Biochemist: The target is a DUF2867 domain-containing protein from Heliobacteriaceae: MSKIIVEEVALPVDSVLKESLERVDYVDAYRIPWPEGVEKDVVALIDGLFTSAPAWTTALTEFRNRVVPYFGIKVPESNSQMRAADFDFTPGSKGSFFRVYEREEDEIVVGDDDRHLNFRISFMLDREESNSLKQEDAKVWAVVSTAVQFHNWLGKAYFLPVRPFHRRMVPAMLKSLASKSRVKKA

The starting design is a 66-residue minibinder: NLIPIFIFIFIYIYFFYKVELEEIKEDYELGDSDEEYERRVRKVERYFKKYTRIGLRKFLRYLRSQ

Structure prediction before any mutation:
Amino acid sequence: MSKIIVEEVALPVDSVLKESLERVDYVDAYRIPWPEGVEKDVVALIDGLFTSAPAWTTALTEFRNRVVPYFGIKVPESNSQMRAADFDFTPGSKGSFFRVYEREEDEIVVGDDDRHLNFRISFMLDREESNSLKQEDAKVWAVVSTAVQFHNWLGKAYFLPVRPFHRRMVPAMLKSLASKSRVKKA
Amino acid sequence: NLIPIFIFIFIYIYFFYKVELEEIKEDYELGDSDEEYERRVRKVERYFKKYTRIGLRKFLRYLRSQ
């Protein structure tokens, strides 16, 4: 049985995530080999991540949305029946989830701004050059990266307890996608 | 008034514990051995008990100082 390994990496050099914020105070990036059952398209990646997400990640998001209004943080308008494939990923657009800040062929950056912090999440198809002479199997990675800019100490105070959950959530979503996409294709 | 902060801390400890249990369960469904599953569950339960006890001790100390 091949175990799915989610790798924490440096932000890919050609990612546009850094340009989506004035300043980056926190950044992380996680990758897996491109999941076998997912079309090589960033929208397909986003759709797969959210449809295959473990139930506990959804529960955490719902808990967050119930708590943060007491701290004056906006809650996205809920449209729980929509899939990411149905979202408009044009820059400036808002889905039921987050605002789109950047759209490239192989990368979509979403996020939101508020008075305490700005955050961005990048979903990226990252192609490596292959040393293989005849194969089309250049290594392709699915990369999810996060960047945060803090405006004040309250933004830092909010993010500090959220960070350990975030750093578990992204790898769990990637792992679940990779596992479920193998079965879905069968 | 620090009572809301202590409530948040206990909720945080509980949710962290639940997240770790779900991760362990998912890895078990993906093929981890029964031994690895049991080992990780015991470790998570030990940490949950530890942090809950620490949090409760600090909370009771706060209440006495009021």
């Amino acid at each position: 049985m091949s175990k799915i390994i989610v790798e924490e990496v440096a932000l890919p050099v050609d990612s546009v995530l850094k340009e989506s914020l004035e300043r980056v105070d926190y950044v992380d990036a996680y990758r897996i080999p491109w999941p076998e059952g997912v079309e090589k398209d960033v929208v397909a990646l986003i759709d797969g991540l959210f449809t295959s997400a473990p139930a506990w990640t959804t529960a955490l998001t719902e808990f967050r949305n119930r708590v943060v209004p007491y701290f004056g943080i906006k809650v996205p308008e809920s449209n729980s029946q929509m899939r990411a494939a149905d979202f408009d990923f044009t820059p400036g657009s808002k889905g039921s989830f987050f605002r789109v800040y950047e759209r490239e062929e192989d990368e979509i950056v979403v996020g939101d701004d508020d008075r305490h912090l700005n955050f961005r999440i990048s979903f990226m198809l990252d192609r490596e050059e292959s040393n293989s002479l005849k194969q089309e199997d250049a290594k392709v990675w699915a990369v999810v990266s996060t960047a945060v800019q803090f405006h004040n100490w309250l933004g830092k105070a909010y993010f500090l307890p959220v960070r350990p959950f975030h750093r578990r959530m992204v790898p769990a979503m990637l792992k679940s996608l990779a596992s479920k996409s193998r079965v879905k294709k069968a | 008034n620090l009572i809301p902060i202590f409530i948040f801390i206990f909720i945080y400890i509980y949710f962290f514990y639940k997240v770790e249990l779900e991760e362990i369960k998912e890895d078990y469904e993906l093929g981890d051995s029964d031994e690895e599953y049991e080992r990780r569950v015991r470790k998570v339960e030990r940490y949950f008990k530890k942090y809950t006890r620490i949090g409760l001790r600090k909370f009771l100390r706060y209440l006495r100082s009021q």

How does it sit on the target?

Structural biologist: It has no reliably predicted placement. All structures and outcomes here are computed, with no experimental confirmation. Each mutant is compared with the template, meaning the best design so far.

Biochemist: Phe16 is in the binder's first helix, with no definite partners. Does Phe16Tyr improve, impair or maintain binding?

Structural biologist: It likely maintains it, so the template stays. The ring gains a hydroxyl, but the placement remains uncertain.

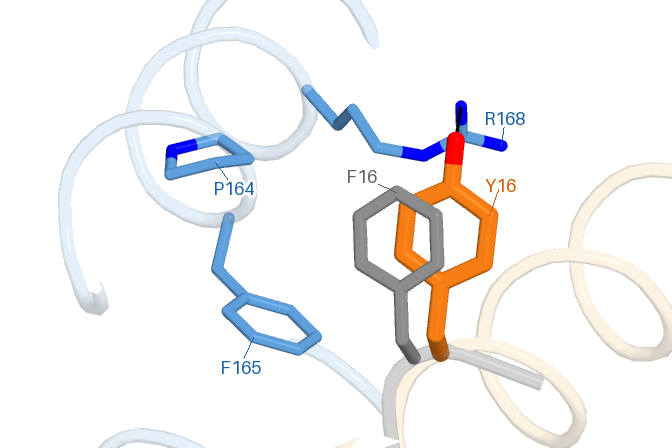
Phe16Tyr, with the old side chain gray, the new one orange, and target residues Pro164, Phe165 and Arg168 blue. In every panel, a dashed line is a polar contact in that particular model; the text counts only contacts that most of the models share.

Biochemist: Tyr12, in the same helix, also lacks assignable contacts. Would Tyr12Leu compromise the binder's hold?

Structural biologist: Yes, the predicted hold loosens. The aromatic ring or its hydroxyl may be useful, though neither design docks clearly enough to show how.

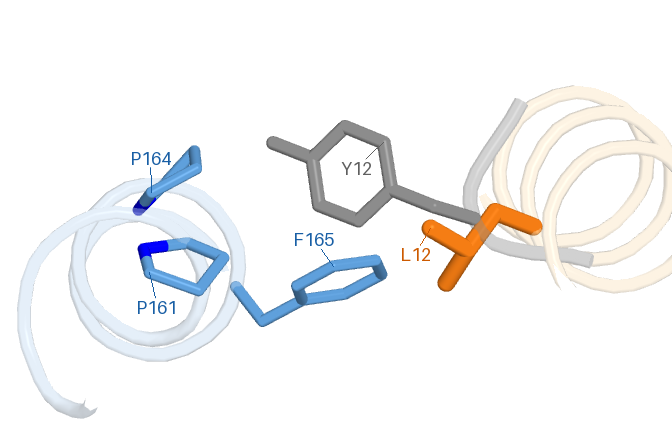
Tyr12Leu, with target residues Pro161, Pro164 and Phe165.

Biochemist: A turn earlier is Phe8, its partners equally unclear. Would the Phe8Tyr mutant bind more weakly than the template, or more strongly?

Structural biologist: More weakly, by prediction. It still finds no settled position, so contacts can't explain the cost of the hydroxyl.

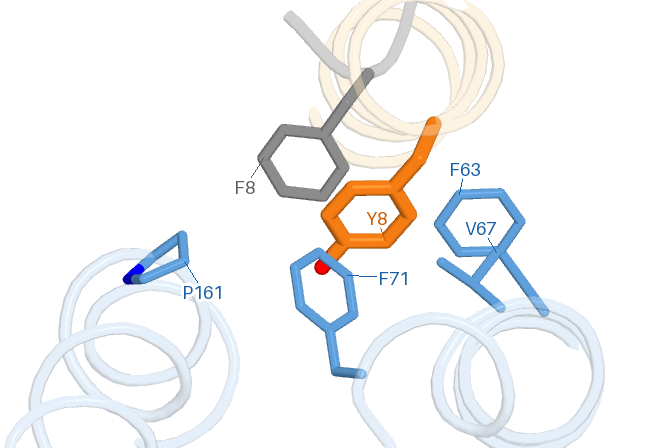
Phe8Tyr, with target residues Phe63, Val67, Phe71 and Pro161.

Biochemist: Asp32 lies in a binder loop, again without defined contacts. Is binding impaired by Asp32Ile?

Structural biologist: No, it's predicted to be preserved. Trading the charge for a branched hydrocarbon leaves the docking unresolved, and the template keeps aspartate.

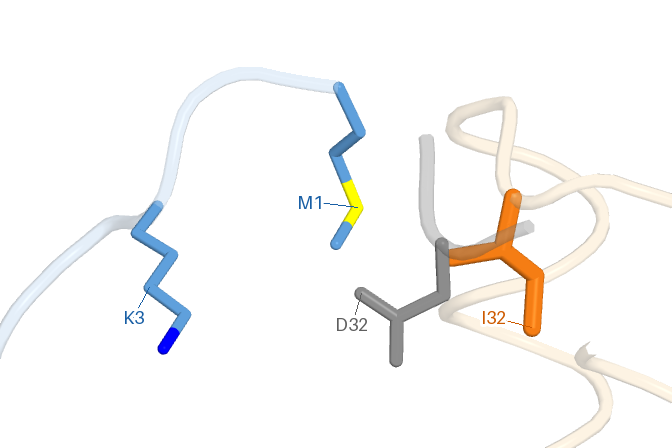
Asp32Ile, with target residues Met1 and Lys3.

Biochemist: Back in the first helix, Glu20 has no established partner. What does Glu20Asn do to the strength of the complex?

Structural biologist: Nothing notable is predicted. The new amide hydrogen-bonds to the target's Arg168, but brings no overall advantage and isn't kept.

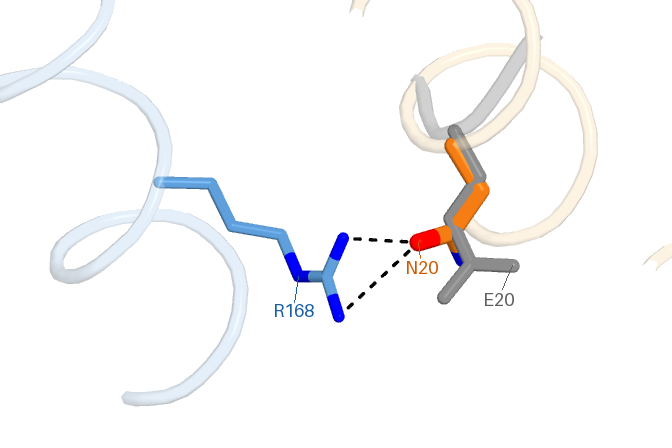
Glu20Asn, with target residue Arg168.

Biochemist: The binder's Glu23 is a turn further along, its contacts also undetermined. Does Glu23Leu reduce affinity?

Structural biologist: No, predicted affinity rises greatly, and this mutant becomes the template. The binder now has a defined position, with Leu23 against the target's Trp56 and Arg168. Leucine probably suits the indole ring and arginine's hydrocarbon stem, where a carboxylate would be costly to shield from water.

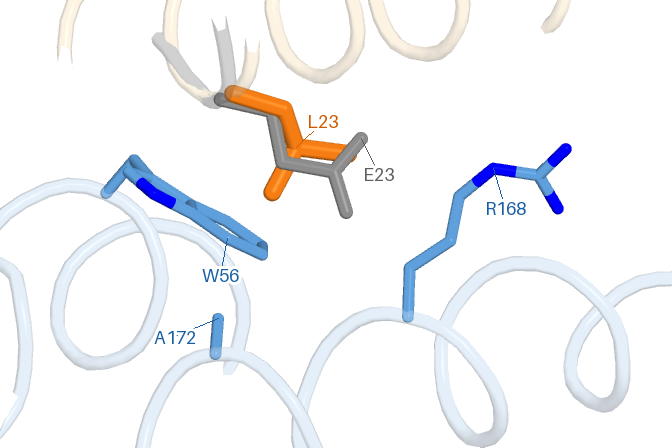
Glu23Leu, with target residues Trp56, Arg168 and Ala172.

Biochemist: In this template, first-helix Glu26 rests against the target's Pro54 and hydrogen-bonds to its Trp56. What's your estimate for Glu26His: better, worse or unchanged binding?

Structural biologist: Likely worse. Histidine lies against the target's Lys175 and Ser176 instead. It gives up a hydrogen bond without forming another, which may account for the loss.

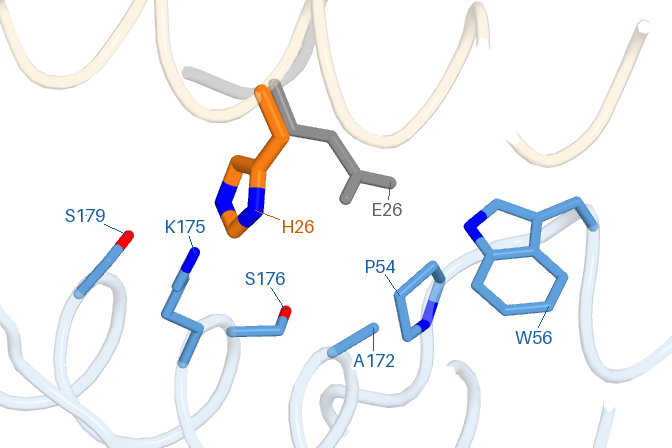
Glu26His, with target residues Pro54, Trp56, Lys175 and Ser176 among those shown.

Biochemist: Val19, on that same helix, nestles against the target's Trp56 and Phe165. Would Val19Asn compromise the hold?

Structural biologist: Yes, severely in the prediction, and the binder no longer has a dependable placement. Asparagine is similar in size but polar, so this aromatic patch probably needs a hydrophobic partner.

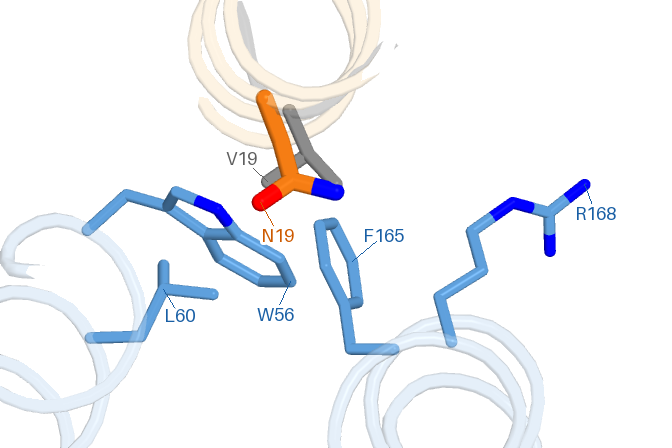
Val19Asn laid onto the earlier design's pose, with target residues Trp56, Leu60, Phe165 and Arg168.

Biochemist: Tyr47, in the binder's second helix, makes no consistent contact with the target. Would Tyr47Asp bind more weakly or more strongly?

Structural biologist: Probably neither; the predictions are roughly equal, and the template stands. Aspartate doesn't engage the target either, which may be why so drastic a change is tolerated.

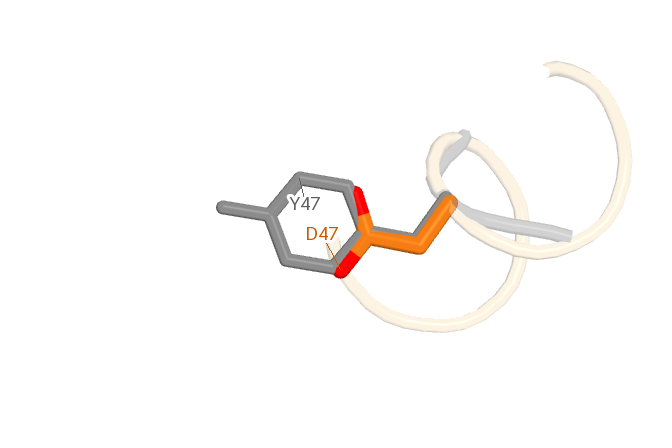
Tyr47Asp, with no target residue close enough to be drawn.

Biochemist: The binder's Glu20 now lies along the target's Arg168 and forms a salt bridge with it. Is binding impaired by Glu20Asp?

Structural biologist: Yes, modelled binding suffers. The salt bridge survives, but the packing goes, presumably because aspartate is one methylene shorter. The similarly short asparagine is tolerated in the starting design, though perhaps there is no settled packing to lose there.

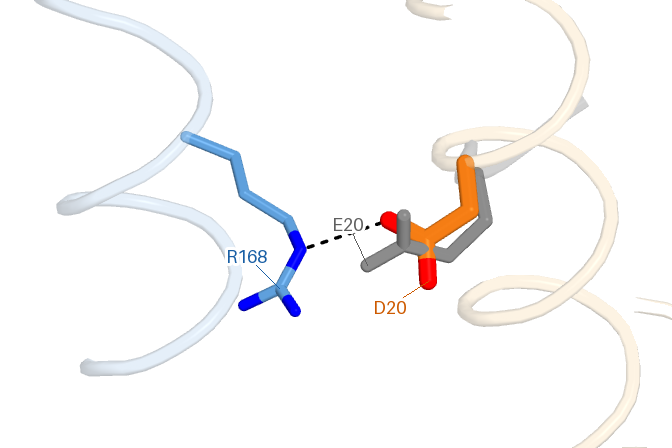
Glu20Asp, with target residue Arg168.

Biochemist: With Leu23 in place, the binder's Phe8 has no persistent target contact. What does Phe8Tyr do to the complex in this setting?

Structural biologist: It's predicted to weaken it greatly. Tyrosine only grazes the target's Pro161, which hardly explains so large a loss. Still, the hydroxyl is unfavorable in both backgrounds.

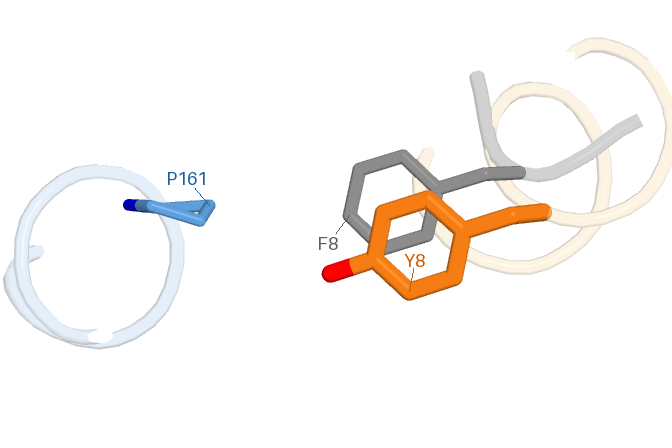
Phe8Tyr, with target residue Pro161.

Biochemist: Phe15, in the first helix, touches the target's Leu60, Phe63 and Phe165. Does Phe15Leu reduce affinity?

Structural biologist: No, computed affinity increases, and Leu15 joins Leu23 in the template. In this mutant it contacts only the target's Phe165, so added contacts aren't the explanation. Perhaps a smaller side chain that is still hydrophobic lets the helix settle more comfortably.

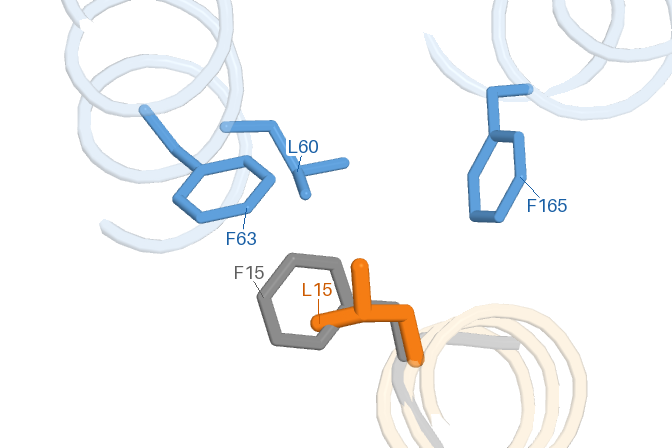
Phe15Leu, with target residues Leu60, Phe63 and Phe165.

Biochemist: Val41, in the second helix, has no regular partner on the target. Do you expect Val41Ala to improve, impair or maintain binding?

Structural biologist: I'd expect it to maintain binding. Alanine also stays out of the interface, so trimming the side chain probably matters little to the target. The template retains valine.

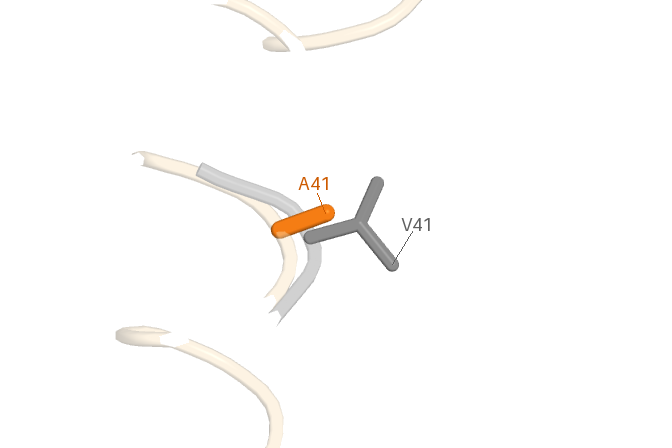
Val41Ala, with no target residue near enough to show.

Biochemist: The binder's Glu26 still meets the target's Pro54 and hydrogen-bonds to its Trp56. Would Glu26Gln compromise the hold?

Structural biologist: Unlikely; the predicted hold tightens, and the mutation is carried forward. Glutamine leaves those partners, lies against the target's Ala172 and Lys175, and hydrogen-bonds to the backbone of Ala172. Its flexible amide can donate a hydrogen bond, which a carboxylate cannot. Histidine moves toward the same target helix without making that bond, so the bond plausibly separates the two outcomes.

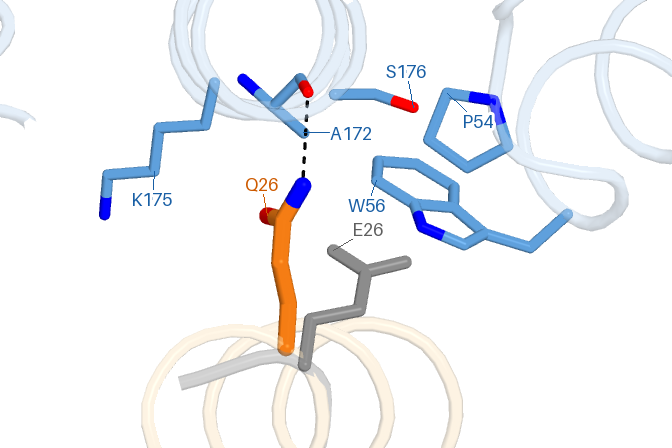
Glu26Gln, with target residues Pro54, Trp56, Ala172, Lys175 and Ser176.

Biochemist: Leu30, late in the first helix, leans on the target's Ile4 and Lys175. Would Leu30Tyr bind more weakly than the template, or more strongly?

Structural biologist: More weakly, according to the prediction. On the target, tyrosine keeps Lys175 but exchanges Ile4 for Ser179. The longer ring probably sacrifices a snug hydrophobic contact for a less useful one.

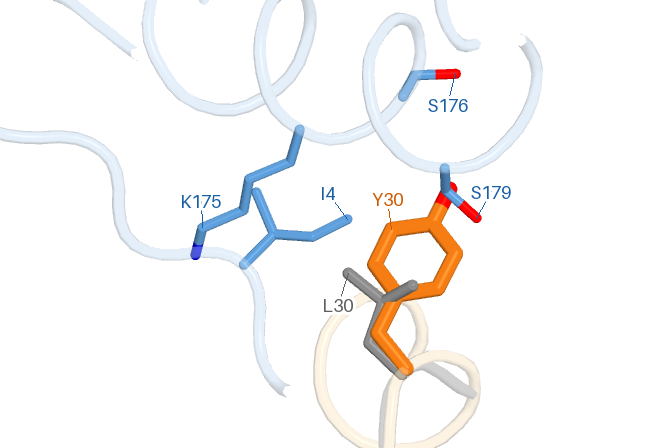
Leu30Tyr, with target residues Ile4, Lys175, Ser176 and Ser179.

Biochemist: Which design comes out best overall?

Structural biologist: Phe15Leu+Glu23Leu+Glu26Gln, which has a confidently modelled interface and is predicted to bind far better than the start. Its sequence is: NLIPIFIFIFIYIYLFYKVELELIKQDYELGDSDEEYERRVRKVERYFKKYTRIGLRKFLRYLRSQ

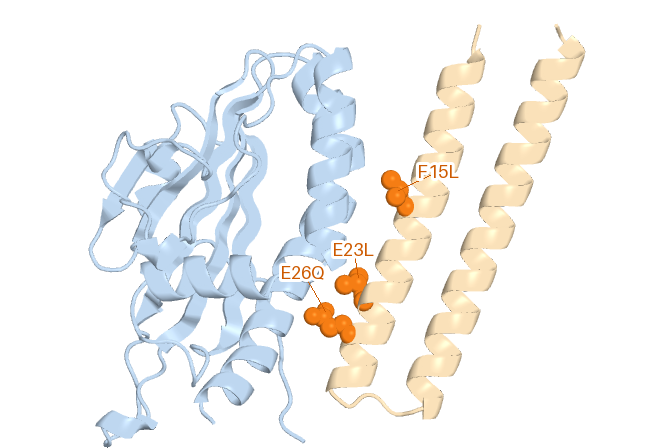
The whole final complex, with the target pale blue, the binder pale orange, and the side chains changed by Phe15Leu+Glu23Leu+Glu26Gln as orange spheres.

Biochemist: So what does this target want from a binder?

Structural biologist: The predictions favor one helix presenting a hydrophobic face with polar partners alongside. At its center, aliphatic Val19 and Leu23 cover the target's Trp56 and Arg168, with Val19 also reaching its Phe165. Leucine is preferred to phenylalanine at binder position 15, where it touches the target's Phe63 and Phe165 in the final complex. The binder's aromatic Tyr12 and Phe16 also meet Phe165, and Tyr12 hydrogen-bonds to the target backbone at Pro161.

Among the polar positions, they favor glutamate at 20, long enough both to pack and to pair with the target's Arg168, and glutamine at 26 for the backbone of its Ala172. Beyond that, leucine at 30 suits the target's Ile4. The binder's Glu22 also touches the target's Trp56, and its Asp27 forms a salt bridge with the target's Lys175, though no mutant tests either.

The predictions disfavor asparagine at 19, glutamate at 23 and tyrosine at 8 most strongly, followed by leucine at 12, aspartate at 20, histidine at 26 and tyrosine at 30. The mutations at binder positions 32, 41 and 47, all outside the final interface, make little predicted difference.